The most distinctive residue of this site is an arginine set among valines and leucines on a target helix, so a binder has to offer it an acid while keeping everything around it greasy. The target is a CBS domain-containing protein from Pseudonocardiaceae, and the binder is a minibinder of 63 residues. The structures and binding effects described here are all computed estimates, still to be confirmed by experiment.

Target sequence: MELATAPVISIDDETDALAALRAMHTNQIRHLPVLSAGSCVGIVSETDLLTGLLTRTRGPLPTCGELCRRPAPSVDERASRAHVARVMRESASDAVVVWSGRHVVGVLTAVDLVRSLVQEGETP

Starting design: SLERALRDLREVLEVFEAHEDSHSPKNGRALLDLLLFLAIAFEEGNDERFERFFRRFMREVRR

In silico complex, binder last:
């Protein structure tokens, strides 16, 4: 079962929130794994970025590293859908980072999860 | 029945996606929790729990 969107699109922790929003728009996604020195340290949502921009009243724009959720809620690529849902609930997050061993292979959202349930139930 | 549960789950998905597109913070946390409870109940085949969460979801989205 396919648990993640492809291709993997991530963002560096030093990238500012506005640049990250542009990347989300360009790729038609609302979540990005956040990397520091090539390692995933968190996940940031479109809402996290917007909230950060609206609440920052001084200094430079906030970065993805400042706004991301740490640690990234995460599952293995073979995780069951029920396990994924429980991780999302426990982390209060509508997305999880999907791992294959030591590599991030994608992001799975709550919408992706439910869509997969609907699609599987429609199998002839 | 499974057919009814699938129809309900598809409706929930459409409503949830529309709510996310509005970027409204109103009741978003509650809707997410209910969506995830629905997914779990559906996967476990628990029709009674699924229907209860479905009704709560539709009530919550109307607030």
């Amino acid at each position: 079962m396919e648990l993640a969107t492809a291709p993997v699109i991530s963002i560096d922790d030093e990238t500012d929130a506005l640049a990250a929003l542009r990347a989300m728009h360009t790729n038609q996604i609302r979540h990005l794994p956040v990397l520091s020195a090539g390692s995933c340290v968190g996940i940031v949502s479109e809402t996290d970025l917007l909230t950060g921009l609206l609440t920052r009243t001084r200094g430079p724009l906030p970065t993805c590293g400042e706004l991301c959720r740490r640690p990234a809620p995460s599952v293995d690529e073979r995780a069951s859908r029920a396990h994924v849902a429980r991780v999302m609930r426990e982390s209060a997050s509508d997305a999880v980072v999907v791992w294959s061993g030591r590599h991030v292979v994608g992001v799975l959202t709550a919408v992706d999860l439910v869509r997969s349930l609907v699609q599987e139930g429609e199998t002839p | 029945s499974l057919e009814r549960a699938l129809r309900d789950l598809r409706e929930v998905l459409e409503v949830f996606e529309a709510h996310e597109d509005s970027h409204s913070p109103k009741n978003g946390r509650a809707l997410l929790d209910l969506l995830l409870f629905l997914a779990i109940a559906f996967e476990e085949g628990n029709d009674e729990r699924f229907e209860r969460f479905f009704r709560r979801f539709m009530r919550e989205v109307r607030r």

That arginine is the target's R115. In the starting model, helix 1 of the binder ran along the target helix carrying V111, V114, R115, V118 and E122. Its leucines L9 and L13 covered the greasy face, E17 paired with R115, and R10 paired with E122. Helix 2 of the binder lay over a second target helix, where L36 and I40 met A85 and E43 paired with R81. At the edge, the binder's D21 paired with the target's R30, while its E20 sat close to the target's D94, acid beside acid. Each round changed two binder residues at once, starting from the best design so far.

## Round 1: D21W and A39L

D21, on helix 1, held a salt bridge with the target's R30. A39, on helix 2, made only light contact with L113, V114 and L117. The changes put a large aromatic at the first position and a bulkier greasy residue at the second.

Together they were predicted to be strongly harmful, and the starting design stayed the best design so far. The model no longer placed the binder with any confidence, so there were no new contacts to read. One likely factor is that tryptophan has no charge to offer R30.

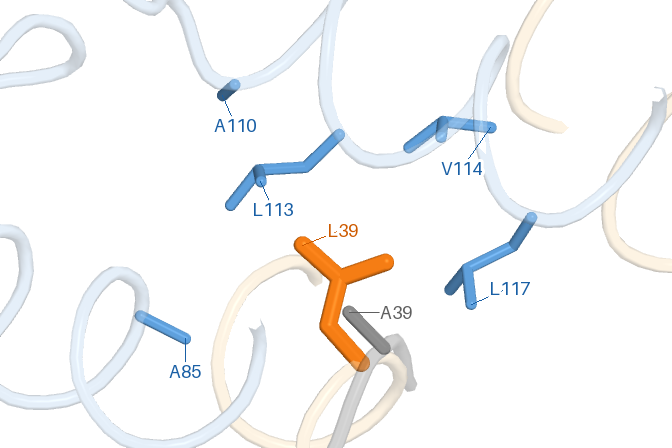
Close-up of A39L, with the old side chain in gray, the new one in orange and the target's A85, A110, L113, V114 and L117 in blue. These views use one predicted model apiece and draw its polar contacts as dashes; the text goes by what most predictions agree on, which may be fewer bonds.

## Round 2: E20Y and L35K

E20 sat near the target's D94, two like charges close together. L35, in helix 2, lay against A110 and V114. Here the acid became a tyrosine and the leucine a lysine.

The prediction was again strongly harmful, and the starting design was kept. The binder had no dependable placement. Lysine probably suited its spot badly, since it brings a charge to a greasy patch.

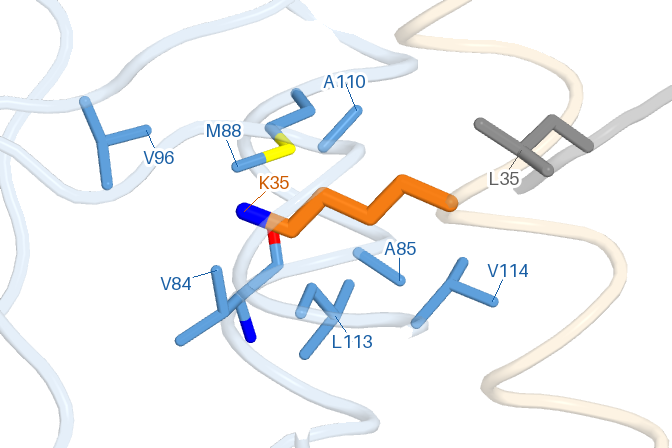
Close-up of L35K, laid onto the earlier design's pose, near the target's A110, L113 and V114.

## Round 3: D21Y and E43Q

Both old residues were acids facing target arginines: D21 paired with R30, and E43 paired with R81 while also resting on L117. Tyrosine and glutamine are both uncharged.

This pair, too, was predicted to be strongly harmful, so nothing was carried forward. The model lost its grip on where the binder sat. Giving up two negative charges opposite arginines is a plausible reason, though the round can't say which loss mattered more.

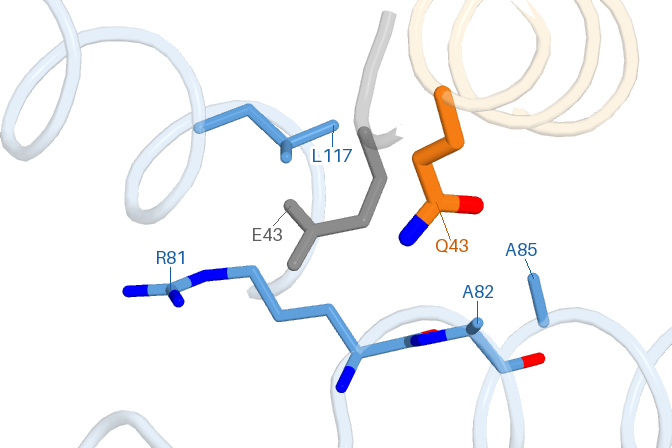
Close-up of E43Q beside the target's R81, A82, A85 and L117.

## Round 4: L13M and H23Y

L13 sat in the middle of helix 1, against V111, V114 and the R115 side chain. H23, in the loop between the helices, made a hydrogen bond to the target's E46. The first change swapped one greasy residue for a more flexible one, and the second put a larger aromatic in the loop.

A strongly harmful effect was predicted, and the starting design remained the best design so far. No reliable pose came out. Methionine is still greasy, so the old contacts don't explain a loss this large.

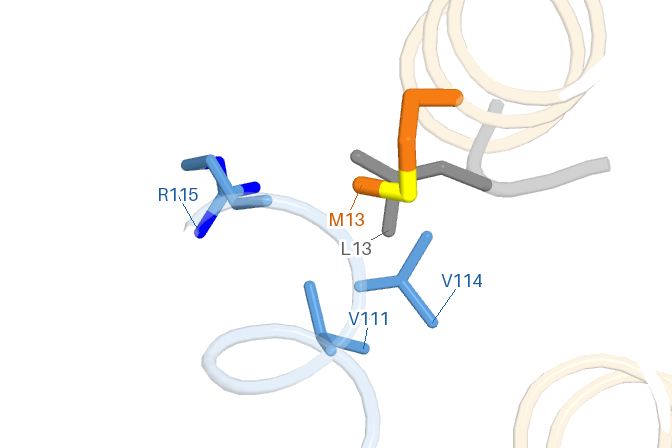
Close-up of L13M with the target's V111, V114 and R115.

## Round 5: R29K and L32F

R29, near the start of helix 2, only grazed the target's A92. L32, one turn further along, rested against D94. One change kept the positive charge, and the other traded a leucine for a larger aromatic.

Mild as they look on paper, the changes were predicted to be strongly harmful together, and they were dropped. The binder's position became uncertain. Phenylalanine's extra size may have been hard to fit beside D94, but the contacts leave this open.

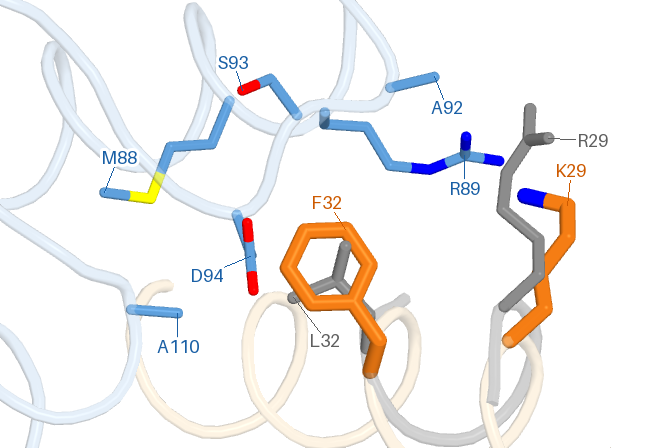
Close-up of L32F and R29K near the target's M88, R89, A92 and D94.

## Round 6: D33L and F37E

Both residues are on helix 2 and faced the target's R89. D33 touched it lightly, and F37 lay against it. The round removed an acid at 33 and introduced one at 37.

The outcome was predicted to be strongly harmful, and the starting design stayed in place. This time the pose could be read. E37 did form a salt bridge with R89, but L33 found no lasting contact with the target, L13 no longer touched V111, and the H23 hydrogen bond to E46 was gone. The new charge pair apparently didn't make up for what was lost.

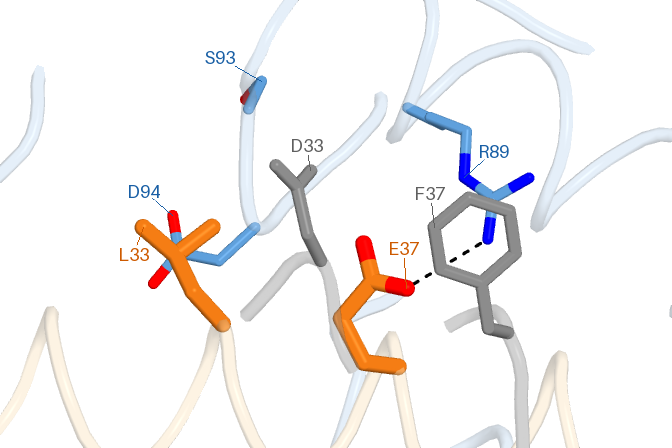
Close-up of F37E and D33L around the target's R89, S93 and D94.

## Round 7: L9D and L13F

These two helix 1 leucines covered the greasy face of the target helix: L9 against V114, L117 and V118, and L13 against V111, V114 and R115. One became an acid, the other a larger aromatic.

The model rated the pair strongly harmful, and it was not kept. The binder shifted. D9 had no stable partner, and F13 kept only V111. L6 came away from G121, R10 lost its salt bridge with E122, and E17 left V111. L32 gained M88 and A92, and L35 gained L113, without rescuing the design. An acid among valines and leucines is the likeliest problem.

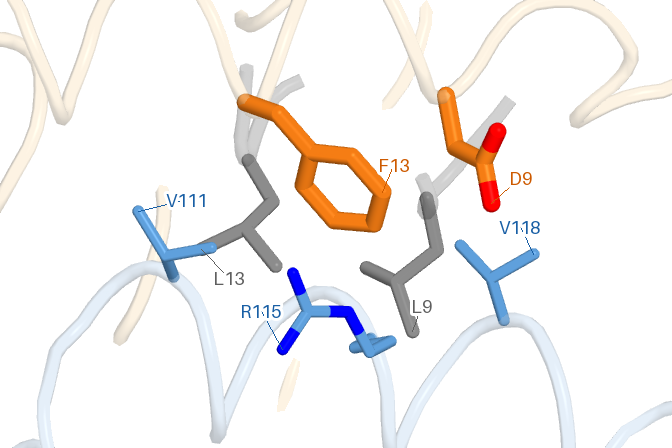
Close-up of L13F and L9D, with the old binder laid onto the new pose, near the target's V111, R115 and V118.

## Round 8: R10Q and L13Y

R10 both lay along V118 and paired with the target's E122. L13 held its usual place against V111, V114 and R115. Glutamine is polar but uncharged, and tyrosine adds a ring and a hydroxyl.

Predicted effect: strongly harmful, with the starting design still the best design so far. The placement could not be trusted. Without a positive charge at 10, E122 probably lost its partner.

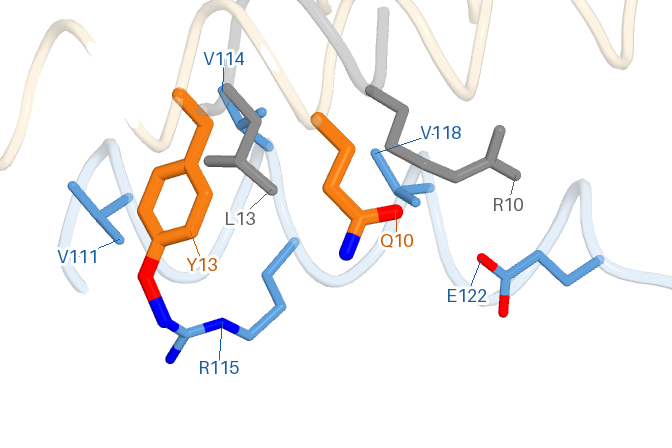
Close-up of L13Y and R10Q with the target's V111, R115, V118 and E122.

## Round 9: E17W and E20Y

E17 was the binder's answer to R115, pairing with it while also touching V111. E20, one turn on, still sat beside D94. Both acids became large aromatics.

This was predicted to be strongly harmful and was set aside. No clear pose remained. Tryptophan could still have met V111, but it can't form a salt bridge with R115, which may be why the change suited the site poorly.

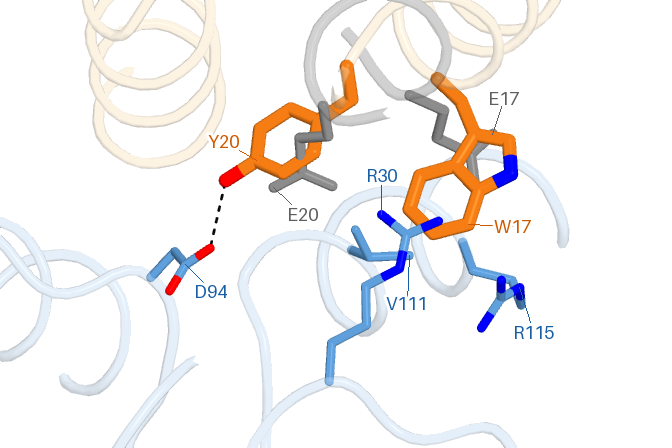
Close-up of E17W and E20Y near the target's R30, D94, V111 and R115.

## Round 10: R10T and R29F

R10 came up again, with its contacts to V118 and E122, this time changed to a small, uncharged threonine. R29, the light neighbor of A92, became a phenylalanine.

Once more the changes were predicted to be strongly harmful, and the starting design was retained. The model gave no firm placement. Threonine is both shorter than arginine and uncharged, so it probably couldn't serve E122.

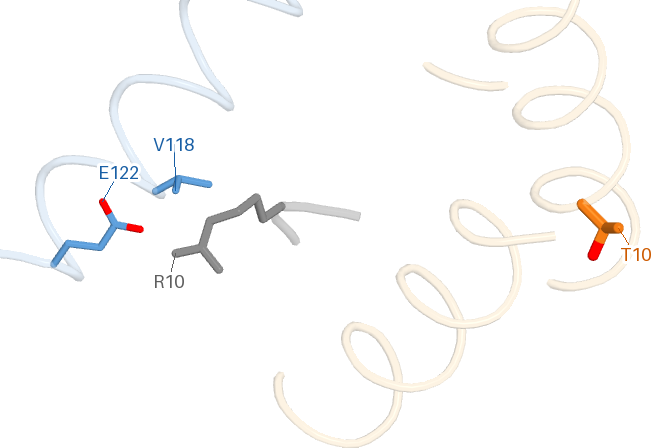
Close-up of R10T, laid onto the earlier design's pose, with the target's V118 and E122.

## Round 11: E17F and H23Y

E17, paired with R115 and touching V111, became a phenylalanine. In the loop, H23, with its hydrogen bond to E46, became a tyrosine.

The pair was predicted to be strongly harmful, leaving the best design so far as it was. The binder could not be placed with confidence. As with the tryptophan tried earlier, an aromatic at 17 leaves R115 without its acid, a likely but unisolated cause.

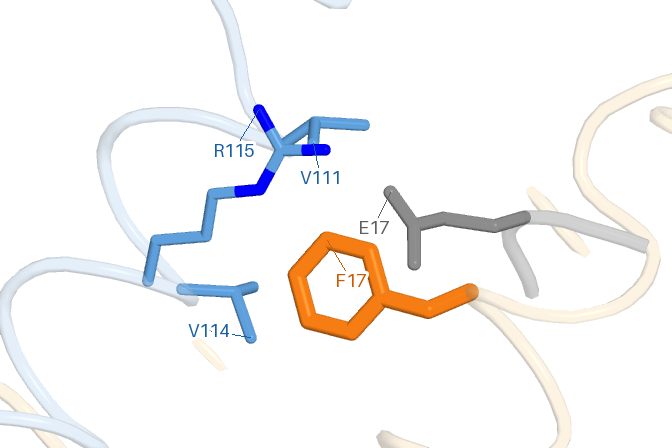
Close-up of E17F with the target's V111, V114 and R115.

## Round 12: L6Y and L13M

L6, near the start of helix 1, rested on the target's G121. It became a tyrosine, while L13 was again changed to methionine, away from its leucine fit against V111, V114 and R115.

By prediction this was strongly harmful, and neither change was carried forward. There was no settled pose to examine. A bulky, partly polar ring may fit poorly near G121, but the contacts don't settle which change did the damage.

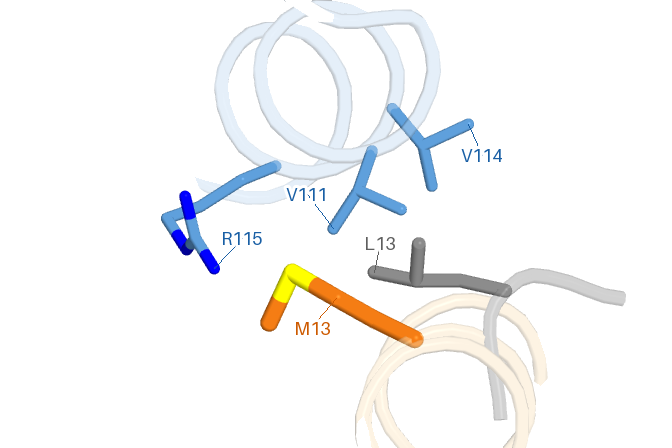
Close-up of L13M facing the target's V111, V114 and R115.

## Round 13: D33E and I40S

D33, lightly touching R89, was lengthened to glutamate with its charge kept. I40, on helix 2, lay against the target's A85 and became a small, polar serine.

The two were predicted to be strongly harmful, so the starting design held. The binder's position was lost. Serine offers little greasy surface to A85, which is the simplest explanation.

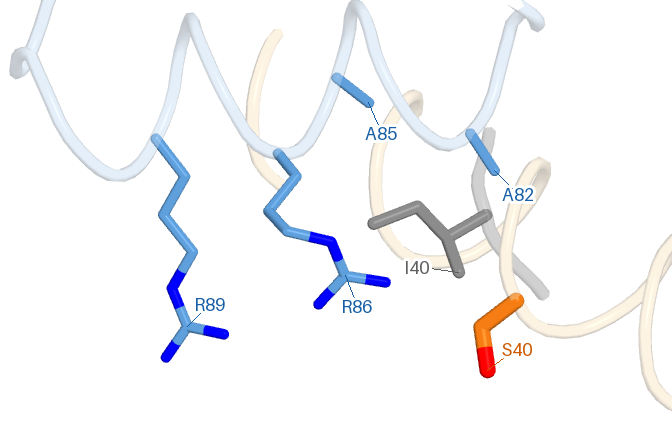
Close-up of I40S near the target's A82, A85, R86 and R89.

## Round 14: R10F and I40E

R10 lost its charge again, now to a phenylalanine that might still have met V118 but not paired with E122. I40, against A85, became an acid with arginines R86 and R89 nearby.

Predicted to be strongly harmful, the pair was dropped. The pose was unreliable. Whatever those arginines might have offered E40, the design had given up a greasy contact and a salt bridge, and that probably counted for more.

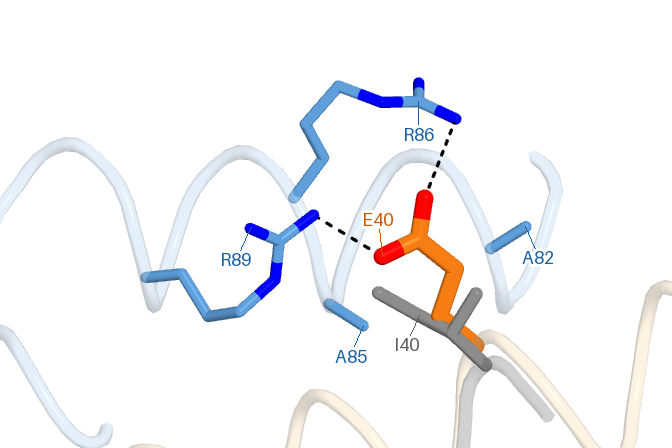
Close-up of I40E with the target's A82, A85, R86 and R89.

## Round 15: L6I and L35M

L6 rested on G121, and L35 lay against A110 and V114. Both changes exchanged one greasy residue for another of similar size.

Together they were predicted to be helpful, by a clear margin, and the design carrying I6 and M35 became the best design so far. I6 touched E122 as well as G121, and M35 kept both of its old contacts. Elsewhere I40 gained R86 and E43 gained A82, while H23 lost its hydrogen bond to E46. Keeping both spots greasy probably helped, but the round doesn't separate the two changes.

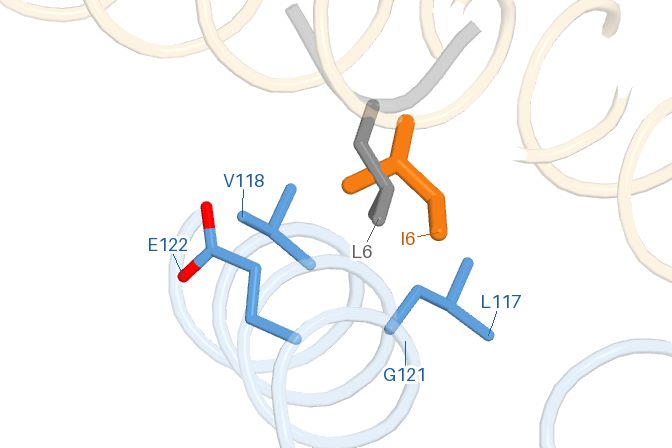
Close-up of L6I with the target's L117, V118, G121 and E122.

## Round 16: E20Q and L32F

In the new best design so far, E20 made a salt bridge with the target's R30 while still sitting near D94. L32 remained against D94. The acid became its uncharged cousin glutamine, and phenylalanine was tried again at 32.

The prediction was strongly harmful, and the design from round 15 was kept. The model could not place this version securely. Glutamine can't keep the salt bridge with R30, which may have contributed.

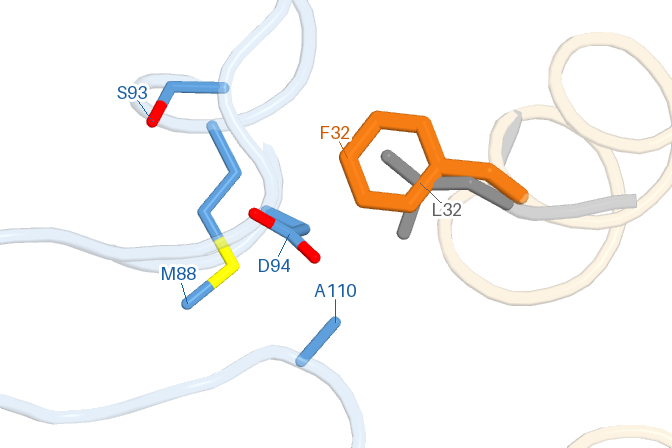
Close-up of L32F with the target's M88, S93, D94 and A110.

## Round 17: E20R and F37L

E20 was again the residue between R30, its partner, and D94, its like-charged neighbor. F37 lay against R89. The changes reversed the charge at 20 and put a smaller greasy residue at 37.

These were predicted to be helpful, again clearly, and both were carried forward. R20 lay along R30 despite the matching charges, and L37 kept its contact with R89. Moving an acid away from D94 might have helped, but Y20 and Q20 did that too in losing rounds, so the contacts don't fully explain the gain.

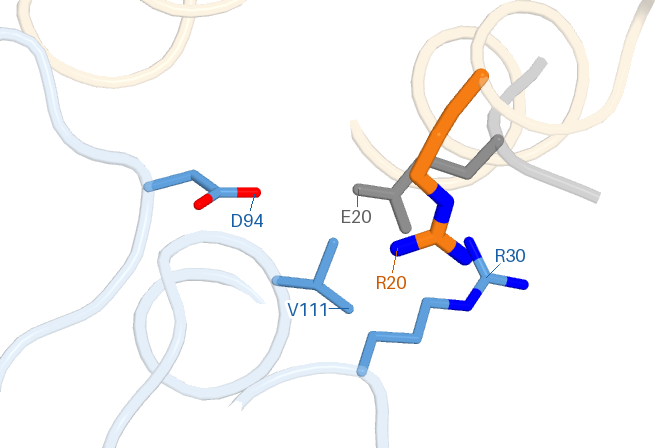
Close-up of E20R near the target's R30, D94 and V111.

## The final design

The design from round 17 was the overall best, and was predicted to be far better than the start. It carries L6I, E20R, L35M and F37L.

Final design: SLERAIRDLREVLEVFEAHRDSHSPKNGRALLDLMLLLAIAFEEGNDERFERFFRRFMREVRR

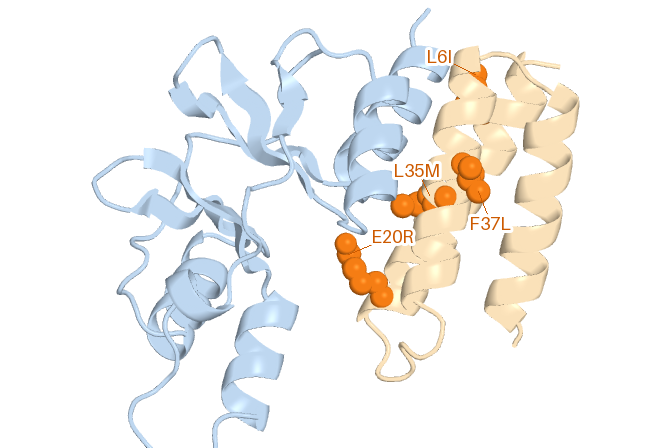
The whole final complex, with the target in pale blue, the binder in pale orange and the changed side chains as orange spheres.

## What this target wants from a binder

The predictions favor a greasy stripe on helix 1 against V111, V114, L117 and V118. Leucine held positions 9 and 13 throughout. Methionine, phenylalanine and tyrosine at 13 all appeared in losing rounds, as did aspartate at 9, though always with a second change. Position 6, by G121, did well with isoleucine and poorly in the round with tyrosine.

Charges should answer the target's own. An acid at 17 for R115, an acid at 21 for R30 and an arginine at 10 for E122 were all kept, and every uncharged replacement tried there fell in a losing pair. Position 20 is less tidy: arginine was in a winning pair, while tyrosine and glutamine were in losing ones.

On helix 2, the predictions favor greasy side chains at 35, 37 and 40, where methionine, leucine and isoleucine ended up. Lysine at 35, glutamate at 37, and serine or glutamate at 40 are best avoided. Phenylalanine at 32 lost with two different partners, so leucine looks safer there. The hydrogen bond from H23 to E46 seems dispensable, since it disappeared in a round that improved the design. Because changes always came in pairs, testing them singly would be the best check on these lessons.